Researcher: A tryptophan sits among the tyrosines and phenylalanines of this site. What protein is it?

Modeller: A peptidyl-prolyl cis-trans isomerase from Panacibacter, possibly just one domain of it. All structures and outcomes here are computed, so experiments could tell a different story.

Researcher: The target sequence is: MKKLPVIVLLMILFYSCGKSNTNSMCTNVAPSSEASTMAAFCVSNSITYQTDDNGIFYQIIEPGTGAPPDLNDTVYVLYTGTYLNGTVLDEQQTTPYASILNGFIDGWKLGLQKIAKGGEIKMVIPSSLCYACTGIPGAVPPNTILYFDVKLTDIKPAP

The starting minibinder, our first parent, is: MLKVLKFFKEKGYDEKEVFSYLSYEELKKIGIRIMRKKAYAEKLNDPEKAEKIRKIAREWLKKNQ

Here is the predicted structure of the unmutated complex.
Amino acid sequence: MKKLPVIVLLMILFYSCGKSNTNSMCTNVAPSSEASTMAAFCVSNSITYQTDDNGIFYQIIEPGTGAPPDLNDTVYVLYTGTYLNGTVLDEQQTTPYASILNGFIDGWKLGLQKIAKGGEIKMVIPSSLCYACTGIPGAVPPNTILYFDVKLTDIKPAP
Amino acid sequence: MLKVLKFFKEKGYDEKEVFSYLSYEELKKIGIRIMRKKAYAEKLNDPEKAEKIRKIAREWLKKNQ
Repeated sequence: MKKLPVIVLLMILFYSCGKSNTNSMCTNVAPSSEASTMAAFCVSNSITYQTDDNGIFYQIIEPGTGAPPDLNDTVYVLYTGTYLNGTVLDEQQTTPYASILNGFIDGWKLGLQKIAKGGEIKMVIPSSLCYACTGIPGAVPPNTILYFDVKLTDIKPAP
Repeated sequence: MLKVLKFFKEKGYDEKEVFSYLSYEELKKIGIRIMRKKAYAEKLNDPEKAEKIRKIAREWLKKNQ
């Protein structure tokens, strides 16, 4: 019977070619491919932006004082986070939210280290540094760019 | 903030289990915010385990009203 040997050989060839590509069900969008959309958002919202090497578009509204937080520090924040159409995704504007910096999405880890205690940063974060191609079902669609305005009210150094 | 996760851990549930079985609306109610990296944990579907975790979440809310 010739059918089984031929099928096995074809499956081995496909399996060999595909081994390097079995890491993920989806592929993240490169920040460079989102850059024009992020720049347009900043212009439309009067954000005088800089960019960093990770593709974050940001404006430091207030630099703060002292050292920026380390990843193991507890940071205290007031913030608003939106989709680029202005719809609010999440916000905390009265009582500061406290968390170890390393517990946030990658864009927040990078962004908050650009300011210090009492600082404020506006940042447009490429999708791969938020929830990437996976998203959060029911909350954040796949490959969603997010905007945040974050006030870093306090830093509690790691013990 | 970390108090709620410590409460679950004392009841035998780690952070990953809490995030996998509660909806994002339920997580927000107990003070877990969407910019937390682990909020995107893979959702699992086990009705018995989900209900046990929801009971603990309701206990937390009752104690912290």

What does the binder mutation Ala39→Val do?

Modeller: It ranks about the same, so the parent stays. Ala39 only grazes the target's Tyr131 and Ile136. The valine variant has no reliable pose, so its contacts are unknown.

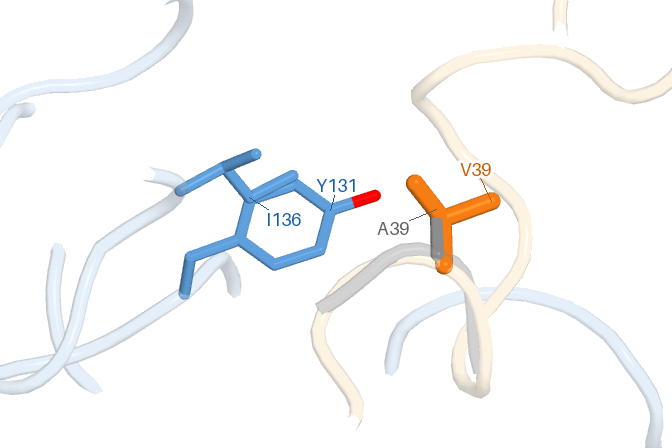
Ala39→Val near Tyr131 and Ile136, with the old side chain gray, the new one orange and target residues blue. Dashes in these pictures mark polar contacts in a single prediction; the description keeps to bonds found in a majority of the models.

Researcher: What about Met35→Arg?

Modeller: That is predicted to destabilize the complex. Met35 nestles against the target's Tyr79, Asp90, Phe104 and Trp108, with a backbone hydrogen bond to Ile105. The arginine variant cannot be placed with confidence, but this largely aromatic pocket probably suits a flexible, nonpolar side chain better than a charged one.

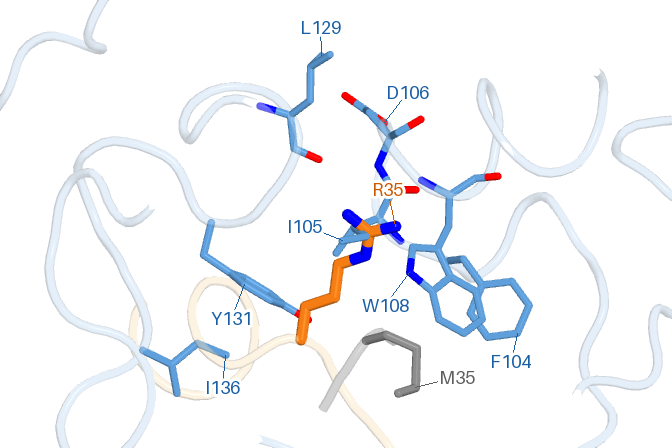
Met35→Arg laid onto the parent's pose, near the target's Phe104, Ile105 and Trp108.

Researcher: And Met35→Pro?

Modeller: It ranks worse, again without a trustworthy pose. Proline is nonpolar, but it lacks methionine's reach and has no backbone NH to donate. Either could matter here.

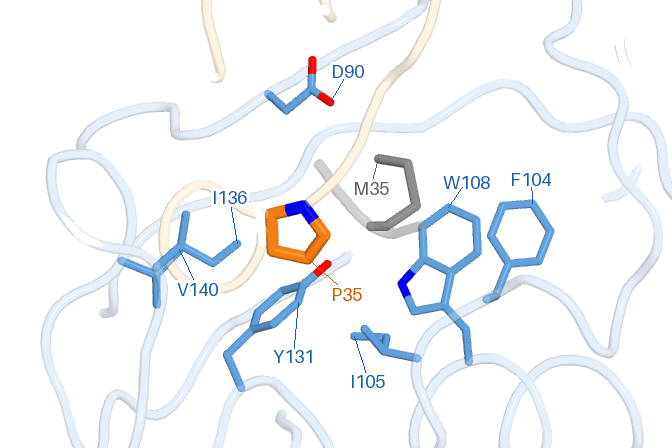
Met35→Pro laid onto the parent's pose, near the target's Phe104, Trp108 and Tyr131.

Researcher: How does Lys37→Ile fare?

Modeller: It ranks far better and becomes the parent. Lys37 has a backbone hydrogen bond to the target's Gly103 and a salt bridge to Asp106, but lies near the like-charged Lys109. Ile37 trades all this for nonpolar contact with the target's Ile136, plausibly also relieving repulsion.

Elsewhere, binder Gly31 gains a hydrogen bond to target Tyr97, and binder Arg33 to target Tyr79 and Glu91, while binder Arg36 and Tyr40 let go of target Tyr131. The benefit may therefore involve the whole loop resettling.

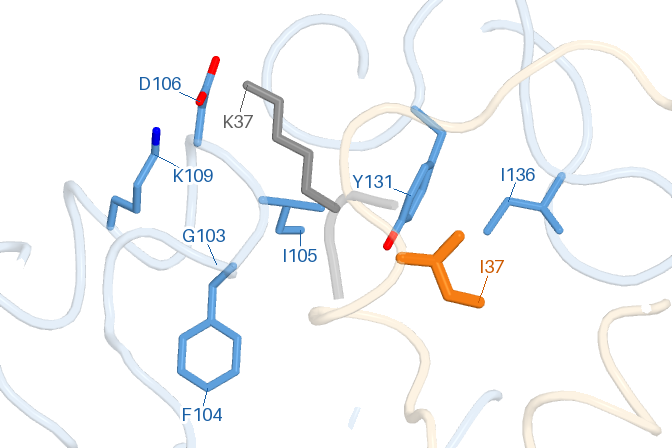
Lys37→Ile with the target's Gly103, Asp106, Lys109 and Ile136.

Researcher: What happens with Met35→Glu?

Modeller: The variant ranks far worse, and its pose is uncertain. In this parent, Met35 lies against the target's Tyr79, Tyr97, Phe104 and Trp108. Burying a carboxylate among those rings would likely cost it water with little in return.

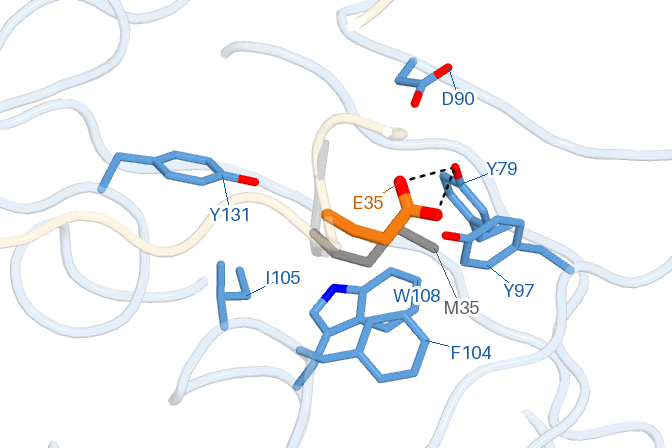
Met35→Glu with the target's Tyr79, Tyr97, Phe104 and Trp108.

Researcher: And Tyr13→Phe?

Modeller: This is predicted to stabilize the complex and is carried forward. Neither residue makes lasting contact with the target, and binder Arg33 even loses its hydrogen bond to target Tyr79. The contacts don't explain the gain, though removing the hydroxyl might favor the binder's own fold.

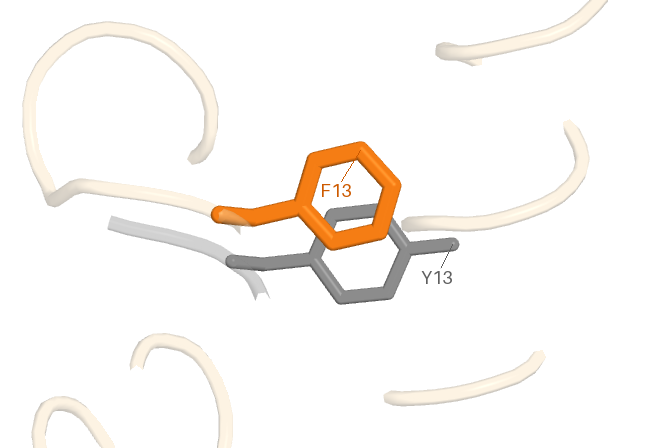
Tyr13→Phe, with no target residue close enough to be drawn.

Researcher: What does Tyr24→Glu do in the binder's third helix?

Modeller: It ranks worse. Both side chains touch the target's Ala139, and binder Arg33 gains hydrogen bonds to target Tyr79 and Tyr97. I suspect the broad aromatic ring is missed, and an acid may be unwelcome near the target's Asp90.

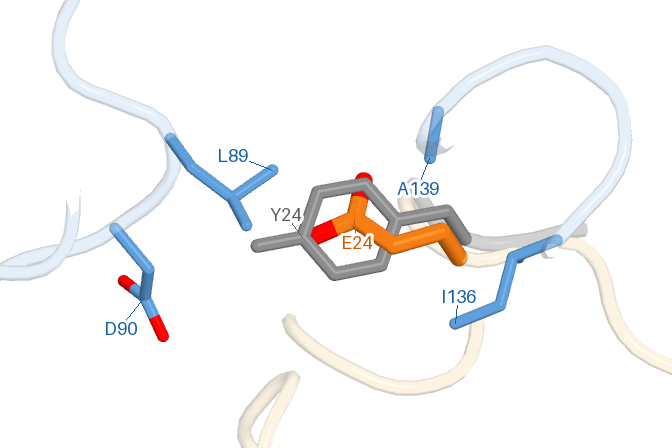
Tyr24→Glu with the target's Leu89, Asp90, Ile136 and Ala139.

Researcher: How about Arg33→Ile/Arg36→Asn?

Modeller: The pair is predicted to destabilize the complex greatly. Arg33 forms a salt bridge with the target's Asp90 and hydrogen bonds to Gln92 and the Glu91 backbone, whereas Ile33 only rests against Tyr79 and Tyr97. Asn36 keeps Arg36's hydrogen bonds to the target's Ser99 and Gly103 and adds another to Tyr97.

The binder's backbone also loses bonds, from Ile34 to target Asp90 and from Ile37 to target Tyr131. Losing Arg33's polar network is a likely cause, but neither mutation appears alone.

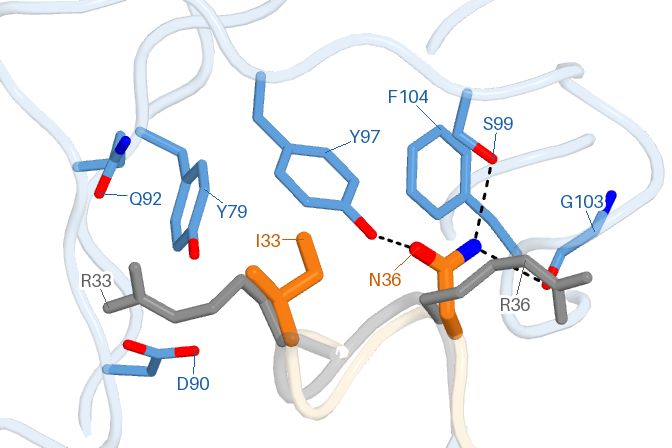
Arg33→Ile/Arg36→Asn with the target's Asp90, Gln92, Tyr97 and Ser99.

Researcher: What comes of Ala39→Arg?

Modeller: The ranking is essentially unchanged, and the parent stays. Ala39 now lies against the target's Tyr131, and arginine reaches Ile136 as well. Its charge finds no partner, which may be why the added contact brings no clear benefit.

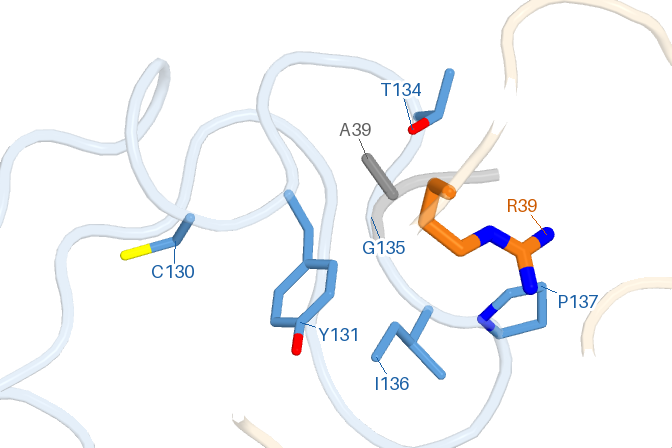
Ala39→Arg with the target's Tyr131, Thr134 and Ile136.

Researcher: And Ala39→Ile/Tyr40→Ser?

Modeller: Together they rank better, giving a new parent. Ile39 keeps the contact with the target's Tyr131 and adds Thr134, which position 40 only skims as either tyrosine or serine. Isoleucine may fit this patch well, or shedding a bulky, little-used ring may help. The credit belongs to the pair.

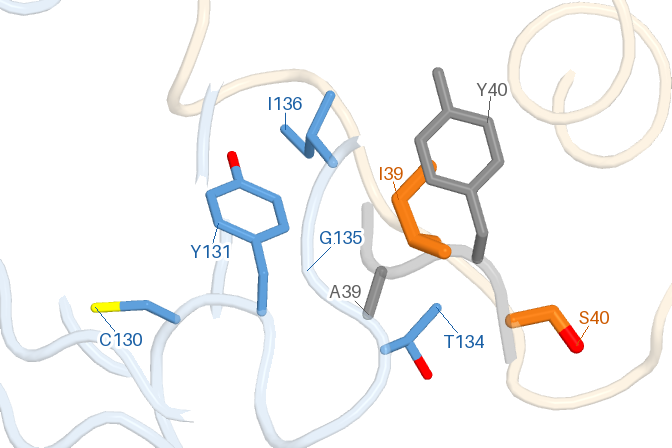
Ala39→Ile/Tyr40→Ser with the target's Tyr131, Thr134 and Ile136.

Researcher: What about Ile32→Leu/Arg36→Met?

Modeller: This variant ranks worse. Position 32 just brushes the target's Tyr97 either way. Met36 lies along the target's Tyr97, Ser99, Gly103 and Phe104, but cannot replace arginine's hydrogen bonds to Ser99 and the Gly103 backbone. Binder Arg33 also loses its links to target Asp90 and Glu91. Nonpolar contact seems a poor exchange for these polar bonds, though either mutation could be responsible.

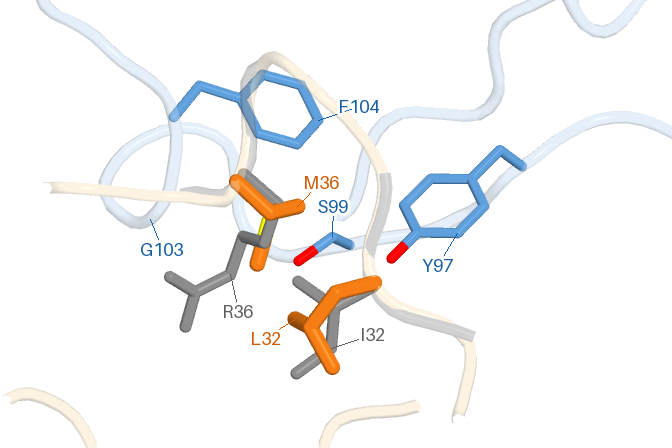
Ile32→Leu/Arg36→Met with the target's Tyr97, Ser99, Gly103 and Phe104.

Researcher: How does Tyr24→Leu compare?

Modeller: The prediction is a less stable complex. In this parent, Tyr24 touches the target's Ala139 and hydrogen-bonds to the backbone of Leu89. Leucine keeps only the Ala139 contact. Both ring and hydroxyl are gone, so this variant cannot say which is missed.

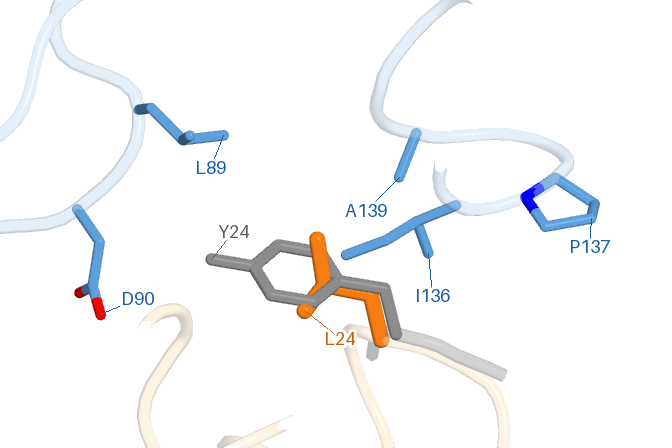
Tyr24→Leu with the target's Leu89, Asp90 and Ala139.

Researcher: And Ile37→Leu?

Modeller: It ranks worse. Leucine retains both the contact with the target's Ile136 and the backbone hydrogen bond to Tyr131. Binder Ile34 and Arg36 gain contacts, but Ile39 slips off target Thr134. Being nonpolar is apparently not enough. Isoleucine branches next to the backbone, which may hold the loop in a more suitable shape.

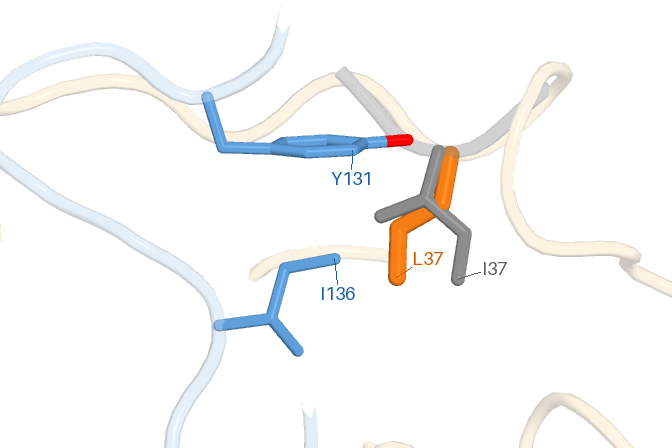
Ile37→Leu with the target's Tyr131 and Ile136.

Researcher: What is the effect of Ile34→Tyr?

Modeller: It is predicted to destabilize the complex severely. Ile34 fits among the target's Leu89, Asp90, Tyr131 and Phe148, its backbone hydrogen-bonded to Asp90 and Tyr131. Tyrosine loses the Phe148 contact and the bond to Asp90, lying instead toward Ile136, Ala139 and Val140.

Some new backbone bonds form nearby, but binder Arg33 loses target Gln92, Met35 loses target Tyr97, and Ile37 loses target Tyr131. The ring is probably too large for the recess and displaces the loop.

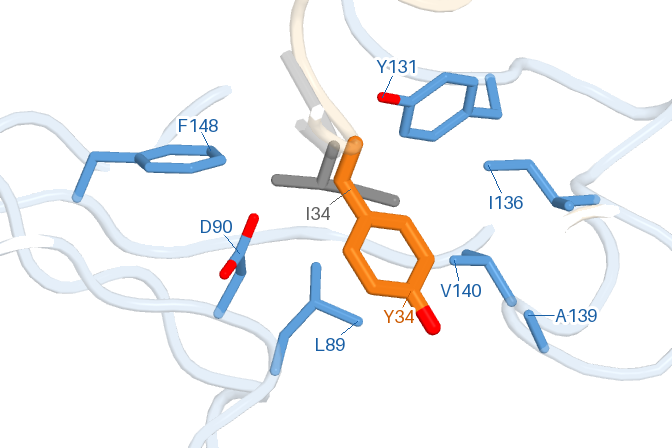
Ile34→Tyr with the target's Leu89, Asp90, Tyr131, Val140 and Phe148.

Researcher: What about Ile32→Pro?

Modeller: That ranks below the parent. Both residues make only glancing contact with the target's Tyr97. Despite some new contacts elsewhere, binder Ile37 parts from target Ile136, suggesting that proline's constrained backbone shifts the loop farther along.

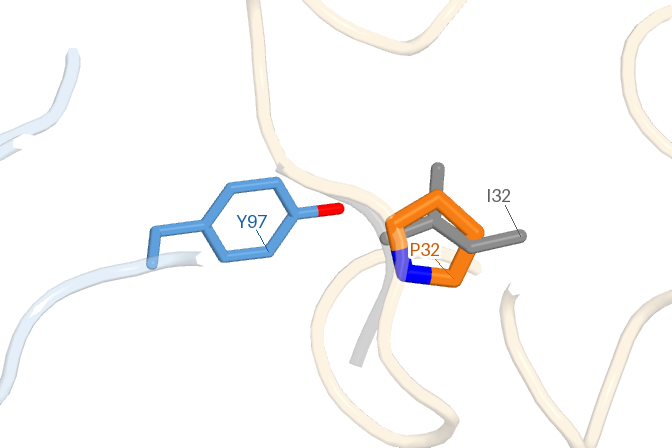
Ile32→Pro beside the target's Tyr97.

Researcher: And Tyr24→Phe?

Modeller: It ranks about level with the parent, which stays. Phenylalanine gives up the hydrogen bond to the target's Leu89 but lies against Leu89, Asp90 and Ala139. Since glutamate and leucine both rank worse, the ring seems to matter more than the hydroxyl.

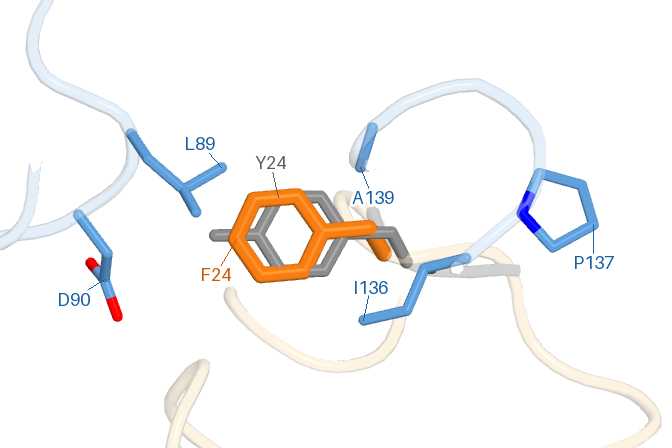
Tyr24→Phe with the target's Leu89, Asp90 and Ala139.

Researcher: How does Met35→Pro/Ala41→Phe do?

Modeller: It ranks far worse, with no dependable pose. Met35 is what fills the pocket of the target's Tyr79, Tyr97, Phe104, Ile105 and Trp108, whereas Ala41 hardly reaches the target's Ser24 and Thr134. Proline alone ranks worse in the starting design, so it probably contributes, but the role of Phe41 is unresolved.

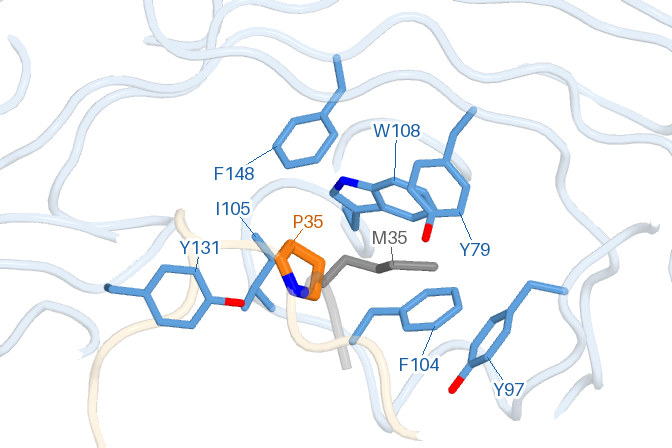
Met35→Pro/Ala41→Phe laid onto the parent's pose, with the target's Tyr79, Phe104 and Trp108 around position 35.

Researcher: Which design is best overall?

Modeller: The one carrying Tyr13→Phe/Lys37→Ile/Ala39→Ile/Tyr40→Ser. It ranks far better than the start, and its interface is predicted with confidence.

Its sequence is: MLKVLKFFKEKGFDEKEVFSYLSYEELKKIGIRIMRIKISAEKLNDPEKAEKIRKIAREWLKKNQ

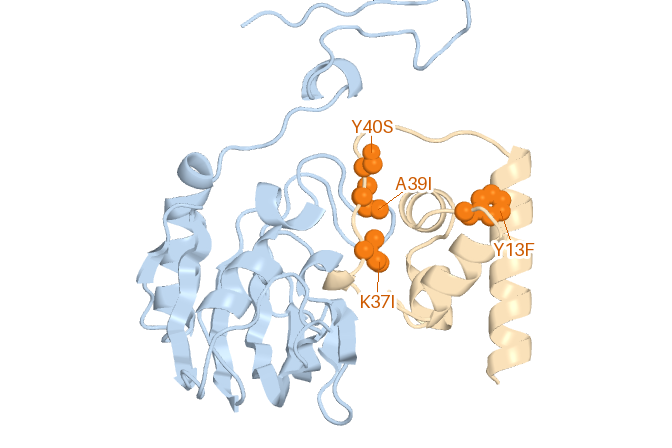
The whole final complex, with the target pale blue, the binder pale orange and side chains that differ from the start as orange spheres.

Researcher: So what does this target want from a binder?

Modeller: The predictions favor a loop, binder positions 33 to 39, that combines fitted nonpolar side chains with backbone hydrogen bonds to the target's Asp90, Ile105 and Tyr131. At its center, Met35 fills the aromatic pocket around target Trp108, and Ile34 reaches target Phe148. Position 37 does best with isoleucine against target Ile136.

On the polar side, the models appear to favor Arg33 beside target Asp90 and Gln92, and a hydrogen-bonding side chain at 36 for target Ser99 and Gly103, though that evidence comes from paired mutations. Outside the loop, position 24 prefers an aromatic ring near target Leu89 and Ala139. Ile39 with Ser40 is favored as a pair, and so is Phe13 on its own, away from the interface.

The predictions argue against either charge or proline at 35, a bulky ring at 34, proline at 32, lysine or leucine at 37, and glutamate or leucine at 24.